# Nanobody design review: an XRE family transcriptional regulator

The nanobody covers a largely helical surface on an XRE family transcriptional regulator from Lachnospiraceae. One helix presents tryptophan and isoleucine among polar and acidic side chains. A short loop offers hydrogen-bonding groups, and the helices beyond it contribute a basic patch of lysine and arginine.

Target sequence: MAMPSHLWVNGLWERINDEIWKQNKTKAGIAERCGFERKLLNGDCNISLTNLAKLCKELNVSADYLLFGK

Starting nanobody: QVKLEESGGGLVQAGGSLRLSCAASGSTSGIYEMGWFRQAPGKEREFVADINLNDGNTYYADSVKGRFTIYRDNYKNTVYLQMNSLKPEDTAVYYCNANLRFSTKDYWGQGTQVTVSS

Here is the predicted structure of the unmutated complex.
Amino acid sequence: MAMPSHLWVNGLWERINDEIWKQNKTKAGIAERCGFERKLLNGDCNISLTNLAKLCKELNVSADYLLFGK
Amino acid sequence: QVKLEESGGGLVQAGGSLRLSCAASGSTSGIYEMGWFRQAPGKEREFVADINLNDGNTYYADSVKGRFTIYRDNYKNTVYLQMNSLKPEDTAVYYCNANLRFSTKDYWGQGTQVTVSS
């Protein structure tokens, strides 16, 4: 069984979706404020390091939490 | 699981109007955002409009601002896209999109064709 590369960041998109829900935000609003395209938040592609940093700042969460659940 | 079913597409002349509907069914309690994307042949799927299901805040792509309006039924898991002043460049398959708490990915409908003739 071949494991997709996104499994190296297990739980990433679940934690992102949970934070957006908790904060009563939307992916469209976040993308607009962060200055990147909404489609980058679809969960079907890798997020760049720069855009991960913007997301952490927008959601006020650490990269350790989003990447590792810490 | 969430199932999204779009309706309301069709053929319309430039300057006309259509209203698209998207009904969500299944395990819908965690949906926090619903919206629309579109994809014309040979192009990437692009964002059209979005609505926050808690507070009703909306977001639009620049290309549709002032012409399209997204809204929801307060008591149903249904969102609508009112498309006015349609242009041939609005021709695309329109996809409903939903975002859920804890989901690994966005949920998508099968799409509904909108064709705007000149």

All structures and binding effects here are computed predictions rather than laboratory measurements. Residues are numbered sequentially along each chain, not by an antibody scheme. Each design is built on and compared with the baseline, the best design so far.

## Isoleucine in place of Arg101, alanine in place of Thr104

In the binder's CDR3, Arg101 forms a salt bridge with target Asp18 and rests on Trp21, while Thr104 touches target Glu14. What these edits do to predicted binding is weaken it sharply, and both are dropped. No reliable complex emerges. The missing salt bridge is a plausible cause, though the edits are not separated.

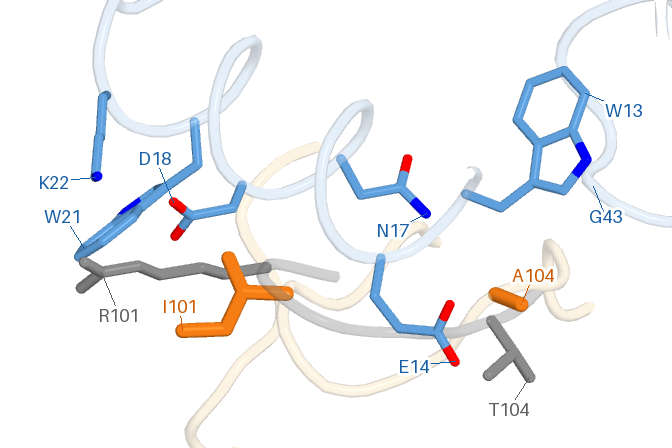
The Ile101 and Ala104 edits, with old side chains gray, new ones orange, and target residues including Glu14, Asp18 and Trp21 blue. Each close-up shows one of several predicted models, with close polar atoms joined by dashes; a bond that most other predictions lack is treated as absent in the text.

## Glutamine in place of Glu33, glycine in place of Asn54, glutamate in place of Asp106

Binder Glu33 in CDR1 pairs with target Arg38, Asn54 in CDR2 hydrogen-bonds to target Asn24, and Asp106 in CDR3 pairs with target Lys27 and Arg38. Modelled target engagement is greatly reduced, so the baseline stands. The binder cannot be placed with confidence, leaving the loss of the Asn54 amide as only one possible explanation.

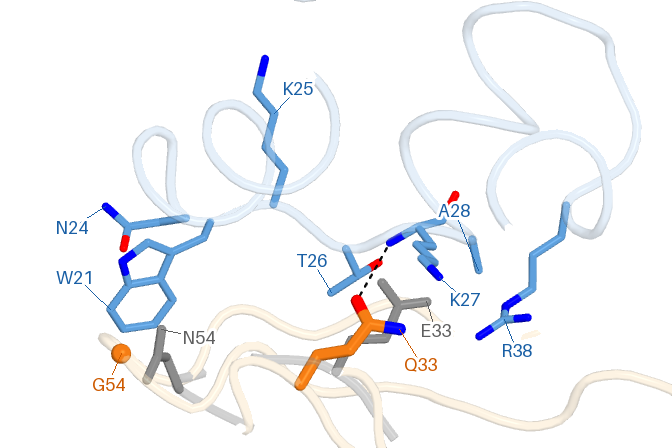
The Gln33 and Gly54 edits, with target Asn24, Lys27 and Arg38.

## Glycine in place of Asp55, arginine in place of Ser103

Binder Asp55 in CDR2 grazes target Asn24, and the backbone of Ser103 in CDR3 hydrogen-bonds to target Asn17. Introducing these edits increases predicted affinity, and both enter the baseline. The Gly55 backbone now bonds to target Asn24, and binder Asp50 gains bonds to target Thr26 and Ala28, although a few other contacts lapse. Arg103 only brushes target Glu14 and Asn17. Glycine may let CDR2 settle against the target loop, but either edit could contribute.

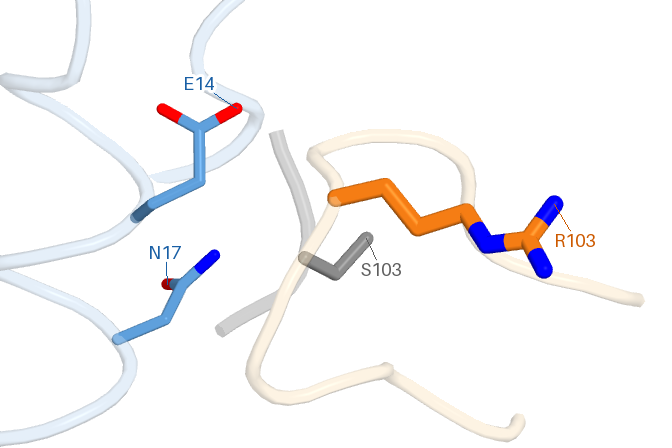
The Arg103 edit, with target Glu14 and Asn17.

## Threonine in place of Asn54, serine in place of Arg103

Binder Asn54 now lies against target Trp21 and bonds to its backbone, while Arg103 makes little contact. The computed binding call is a large loss, and neither edit is kept. No dependable pose results. Branched threonine may miss the backbone bond, and the arginine may matter more than its contacts suggest.

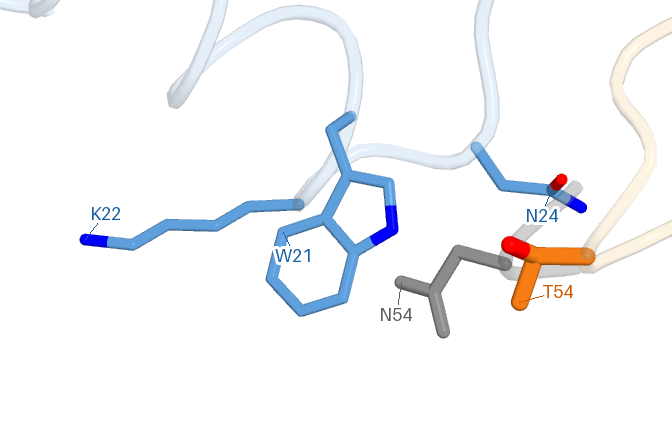
The Thr54 edit, with target Trp21, Lys22 and Asn24.

## Valine in place of Leu53, glutamine in place of Gly55

In CDR2, Leu53 has no lasting target contact, and Gly55 bonds to target Asn24. What the pair does to expected binding is weaken it severely, so the baseline holds. Val53 stays uninvolved, and Gln55 leans on target Asn24 without the backbone bond. Binder Asn52 loses its bonds to target Ile20 and Trp21, suggesting that CDR2 has shifted.

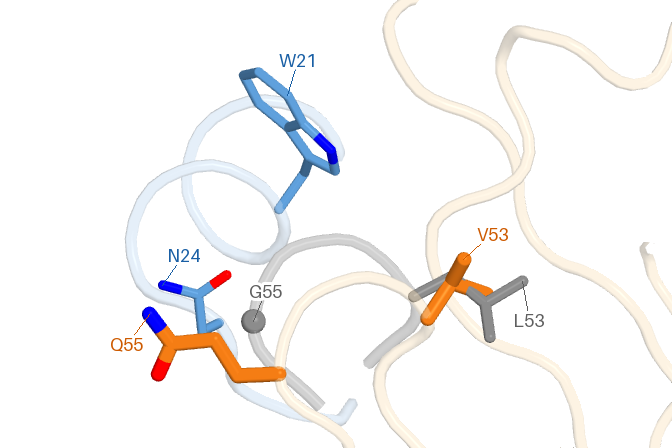
The Val53 and Gln55 edits, with target Trp21 and Asn24.

## Serine in place of Tyr32, histidine in place of Leu53, tyrosine in place of Thr104

Binder Tyr32 in CDR1 covers target Asn17, Ile20 and Trp21 and hydrogen-bonds to the first. Leu53 is unengaged, and Thr104 touches target Trp13 and Gly43. Predicted engagement is reduced, and the edits are set aside. His53 bonds to target Trp21 and Asn24, and Tyr104 meets target Trp8, Trp13 and Glu14. However, Ser32 retains only target Trp21, and binder Asn52 loses three backbone partners while gaining another. These losses may outweigh the additions.

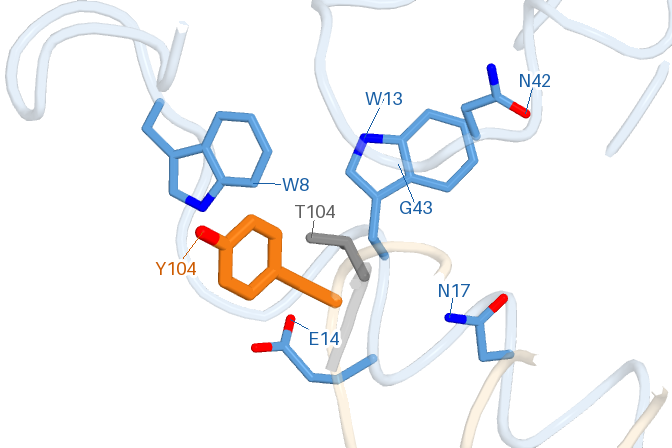
The Tyr104 edit, with target Trp8, Trp13 and Glu14.

## Tyrosine in place of Leu53, isoleucine in place of Asn99

Binder Leu53 lacks a steady partner, while Asn99 in CDR3 hydrogen-bonds to target Lys27. Introducing this pair greatly decreases computed affinity, and the baseline stays. Bulky tyrosine might disturb CDR2, but there is no trustworthy complex to show it.

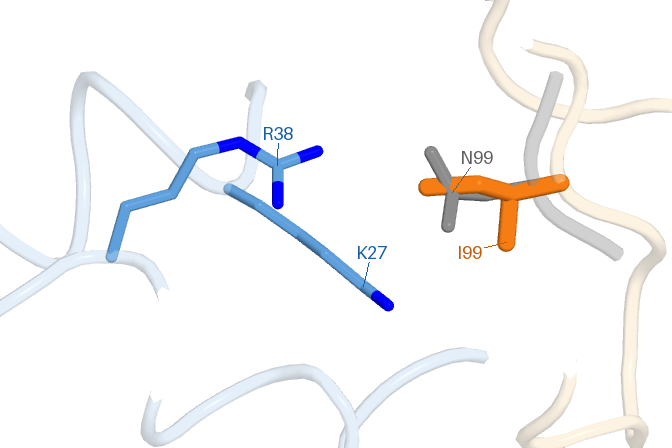
The Ile99 edit, with target Lys27 and Arg38.

## Glycine in place of Asn52, glutamine in place of Asn99

Binder Asn52 in CDR2 bonds to the target backbone at Ile20, Trp21 and Lys25, and Asn99 bonds to target Lys27. The predicted binding call is a heavy loss, so both edits are discarded. The binder's placement is uncertain. Glycine has no side chain to make those backbone bonds, which probably contributes.

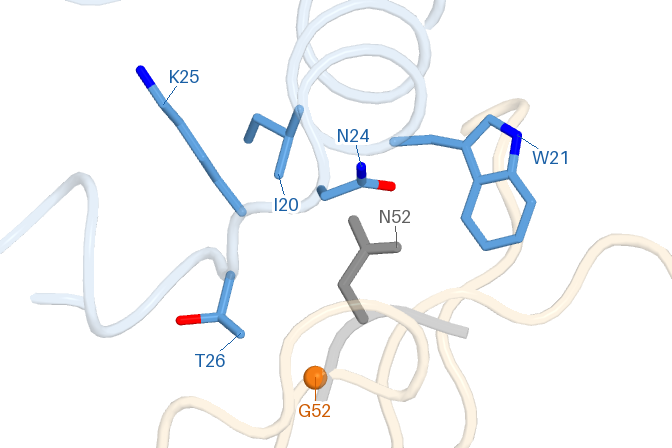
The Gly52 edit, with target Ile20, Trp21 and Lys25.

## Glutamate in place of Tyr32, isoleucine in place of Asn99

Binder Tyr32 spans target Asn17, Ile20 and Trp21, while Asn99 engages target Lys27. What these edits do to modelled binding is leave it about as is, and they are not carried forward. Glu32 touches target Trp21 but sits near the like charge of Asp18, and Ile99 rests on target Lys27. New hydrogen bonds from binder Asn54 and Thr104 may offset what is lost.

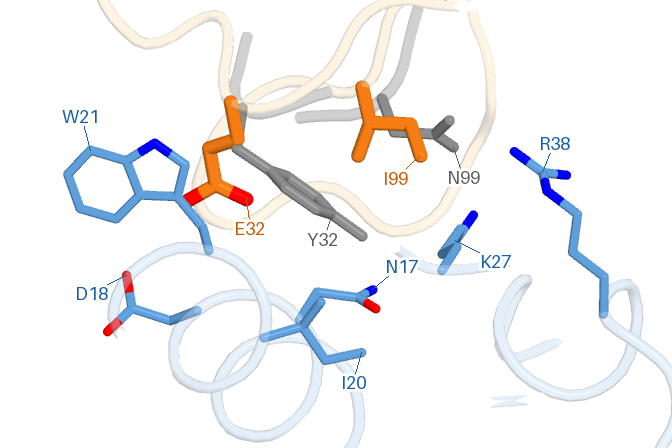
The Glu32 and Ile99 edits, with target Asp18, Trp21 and Lys27.

## Phenylalanine in place of Tyr32, glutamine in place of Glu33

Binder Tyr32 hydrogen-bonds to target Asn17. Its neighbor Glu33 lies on target Thr26 and Lys27 and pairs with Arg38. Predicted engagement is improved, and both edits join the baseline. Phe32 keeps the ring contacts and also reaches target Lys27, while the backbone of binder Leu100 picks up target Asn17. Gln33 gives up the salt bridge but keeps its bond to the target Lys27 backbone. Shape appears to matter more here than the hydroxyl or the charge.

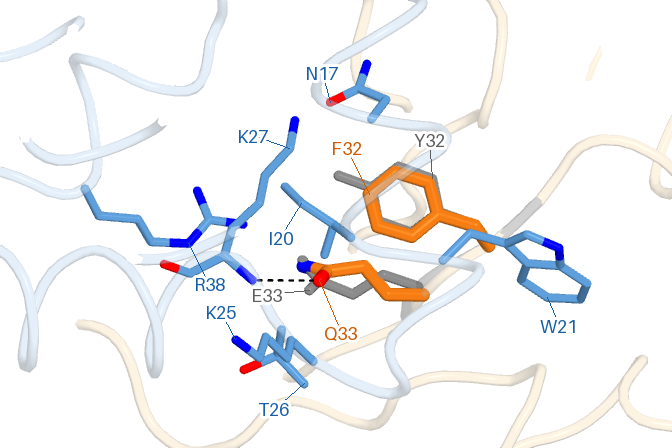
The Phe32 and Gln33 edits, with target Asn17, Ile20, Trp21 and Lys27.

## Alanine in place of Asn99 and Thr104, glutamate in place of Asp106

In CDR3, Asn99 now touches target Lys27 and bonds to Arg38, Thr104 meets target Trp13 and Gly43, and Asp106 pairs with target Lys27. Introducing the three edits increases expected affinity, and all are carried forward. Glu106 forms salt bridges with both target Lys27 and Arg38 and touches Asn42. Ala99 skims target Lys27, and Ala104 stays on target Trp13. The smaller residues may give the longer acid room at the basic patch, though no edit is isolated.

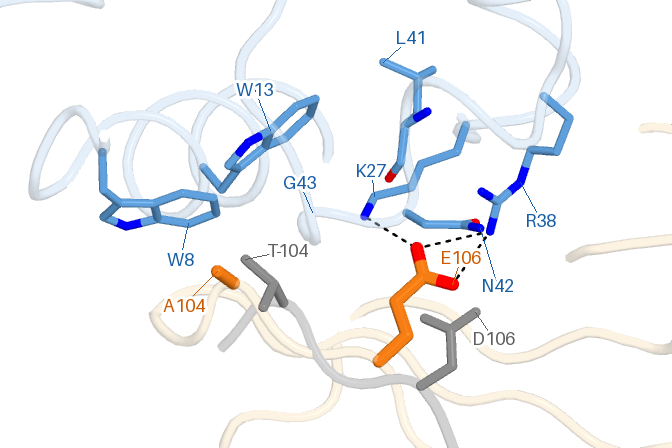
The Ala104 and Glu106 edits, with target Trp13, Lys27, Arg38 and Asn42.

## Leucine in place of Ile51, glutamate in place of Tyr59

In CDR2, Ile51 scarcely reaches target Thr26, while Tyr59 lies across target Ala28, Gly29 and Glu32. The modelled binding call is a loss, and the baseline remains. Leu51 is just as peripheral. Glu59 still touches target Ala28 and Gly29 but brings negative charge close to Glu32, so repulsion is a likely factor.

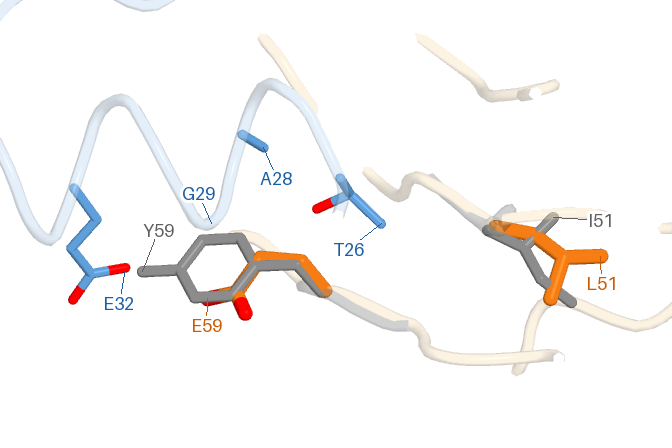
The Leu51 and Glu59 edits, with target Thr26, Ala28, Gly29 and Glu32.

## Glutamate in place of Gln33, serine in place of Arg103, aspartate in place of Glu106

Binder Gln33 bonds to the target Lys27 backbone, the Arg103 backbone now bonds to target Asn17, and Glu106 engages target Lys27, Arg38 and Asn42. What these reversions do to predicted binding is weaken it greatly, and none is kept. The polar contacts survive, Glu33 adds a salt bridge with target Arg38, and Asp106 no longer touches target Asn42. The contacts do not explain so large a drop.

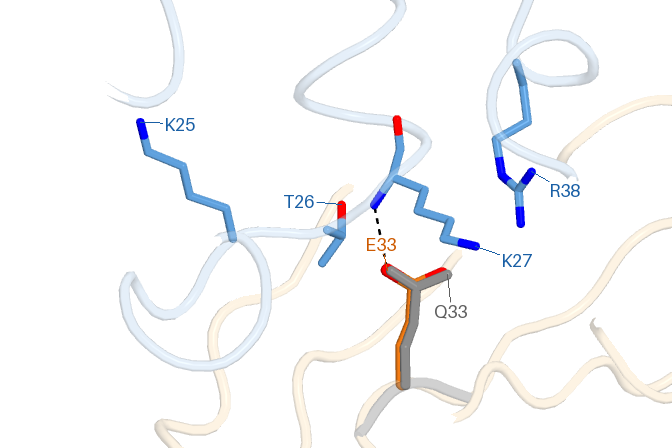
The Glu33 edit, with target Thr26, Lys27 and Arg38.

## Isoleucine in place of Asn97, valine in place of Ala104, aspartate in place of Glu106

In CDR3, Asn97 grazes target Arg38, Ala104 sits on target Trp13, and Glu106 spans the basic patch. Computed engagement is far below the baseline, which is retained. Ile97 makes only glancing contact, Val104 adds target Trp8 and Gly43, and Asp106 keeps both salt bridges. Nothing in these contacts accounts for the result.

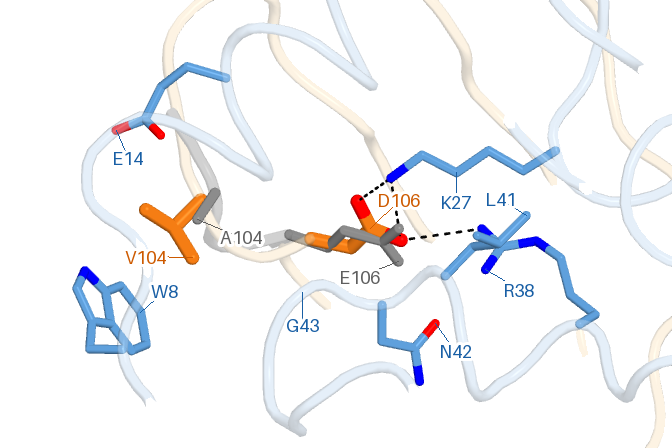
The Val104 and Asp106 edits, with target Trp8, Lys27, Arg38 and Gly43.

## Tyrosine in place of Asn54, histidine in place of Gly55, asparagine in place of Arg101

Binder Asn54 bonds to the target Trp21 backbone, Gly55 bonds to target Asn24, and Arg101 pairs with target Asp18. Introducing these edits steeply decreases predicted affinity, so they are dropped. Tyr54 hardly meets target Trp21, His55 merely rests on target Asn24, and Asn101 keeps only target Trp21. Binder Gly56 also loses its bond to target Asn24. The combined loss of polar contacts is the probable reason.

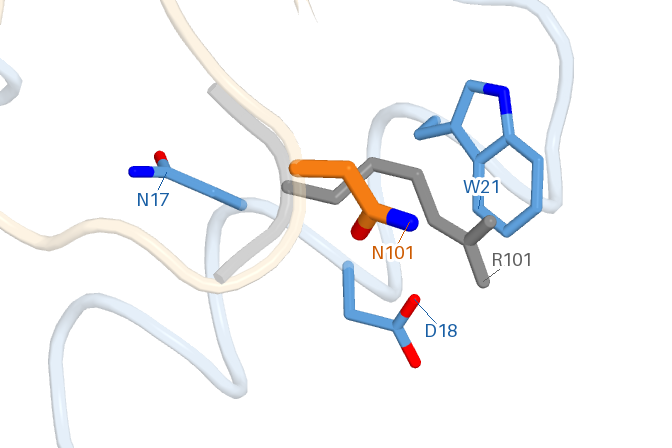
The Asn101 edit, with target Asn17, Asp18 and Trp21.

## Asparagine in place of Phe32, leucine in place of Tyr59, aspartate in place of Asn97

Binder Phe32 covers target Asn17, Ile20 and Trp21, Tyr59 covers target Ala28, Gly29 and Glu32, and Asn97 brushes target Arg38. The computed binding call is a large loss, leaving the baseline in place. Asn32 bonds to the target Asn17 backbone but loses Ile20, and Leu59 loses target Glu32. Asp97 gains a salt bridge with target Arg38, apparently too little to make up for the two rings.

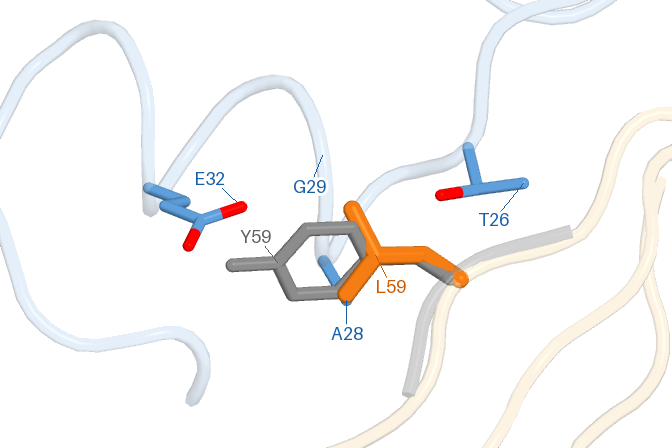
The Leu59 edit, with target Ala28, Gly29 and Glu32.

## Histidine in place of Asn54, glycine in place of Tyr59

Binder Asn54 bonds to the target Trp21 backbone, and Tyr59 lies along the target helix from Ala28 to Glu32. What this pair does to expected binding is weaken it drastically, and neither edit is adopted. His54 touches target Trp21 without the bond, and Gly59 only skims target Thr26. CDR2 probably loses support at both sites.

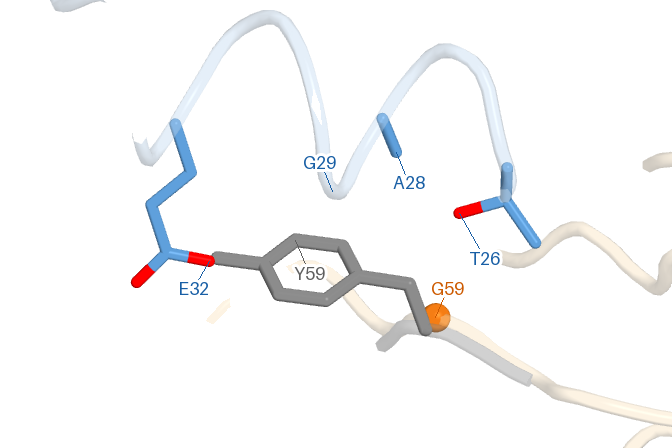
The Gly59 edit, with target Thr26, Ala28, Gly29 and Glu32.

## The combined edits

The best design carries Phe32, Gln33, Gly55, Ala99, Arg103, Ala104 and Glu106. It is predicted to bind far better than the starting nanobody, with a confidently modelled interface.

Final sequence: QVKLEESGGGLVQAGGSLRLSCAASGSTSGIFQMGWFRQAPGKEREFVADINLNGGNTYYADSVKGRFTIYRDNYKNTVYLQMNSLKPEDTAVYYCNAALRFRAKEYWGQGTQVTVSS

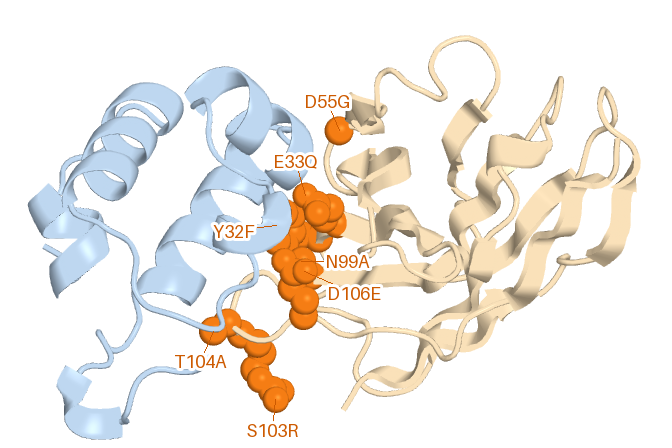
The whole final complex, with the target pale blue, the binder pale orange and side chains that differ from the start as orange spheres.

## What this target wants from a binder

Every design combines edits, so preferences at single positions are inferences.

Against target Asn17, Ile20 and Trp21, the predictions favor phenylalanine at binder position 32, although glutamate is tolerated in one combination. Beside it they favor neutral Gln33 over target Thr26 and Lys27, and positive Arg101 opposite target Asp18.

Around the target's Asn24 loop, they favor a compact, hydrogen-bonding CDR2, with Asp50 reaching target Thr26, Asn52 and Asn54 bonding to target backbone, and glycines at 55 and 56. Aromatic Tyr59 suits the helix bearing target Ala28, Gly29 and Glu32.

At target Lys27 and Arg38, they favor glutamate at binder position 106, accompanied by small side chains at 99 and 104.

The predictions argue against bulk at binder position 55, an acid at 59, and replacing Asn52, Asn54, Tyr59 or Arg101. Designs that replace Leu53 or restore Ser103 or Asp106 also fare worse, for reasons the contacts leave unclear. An extra salt bridge or broader packing does not by itself signal better predicted binding.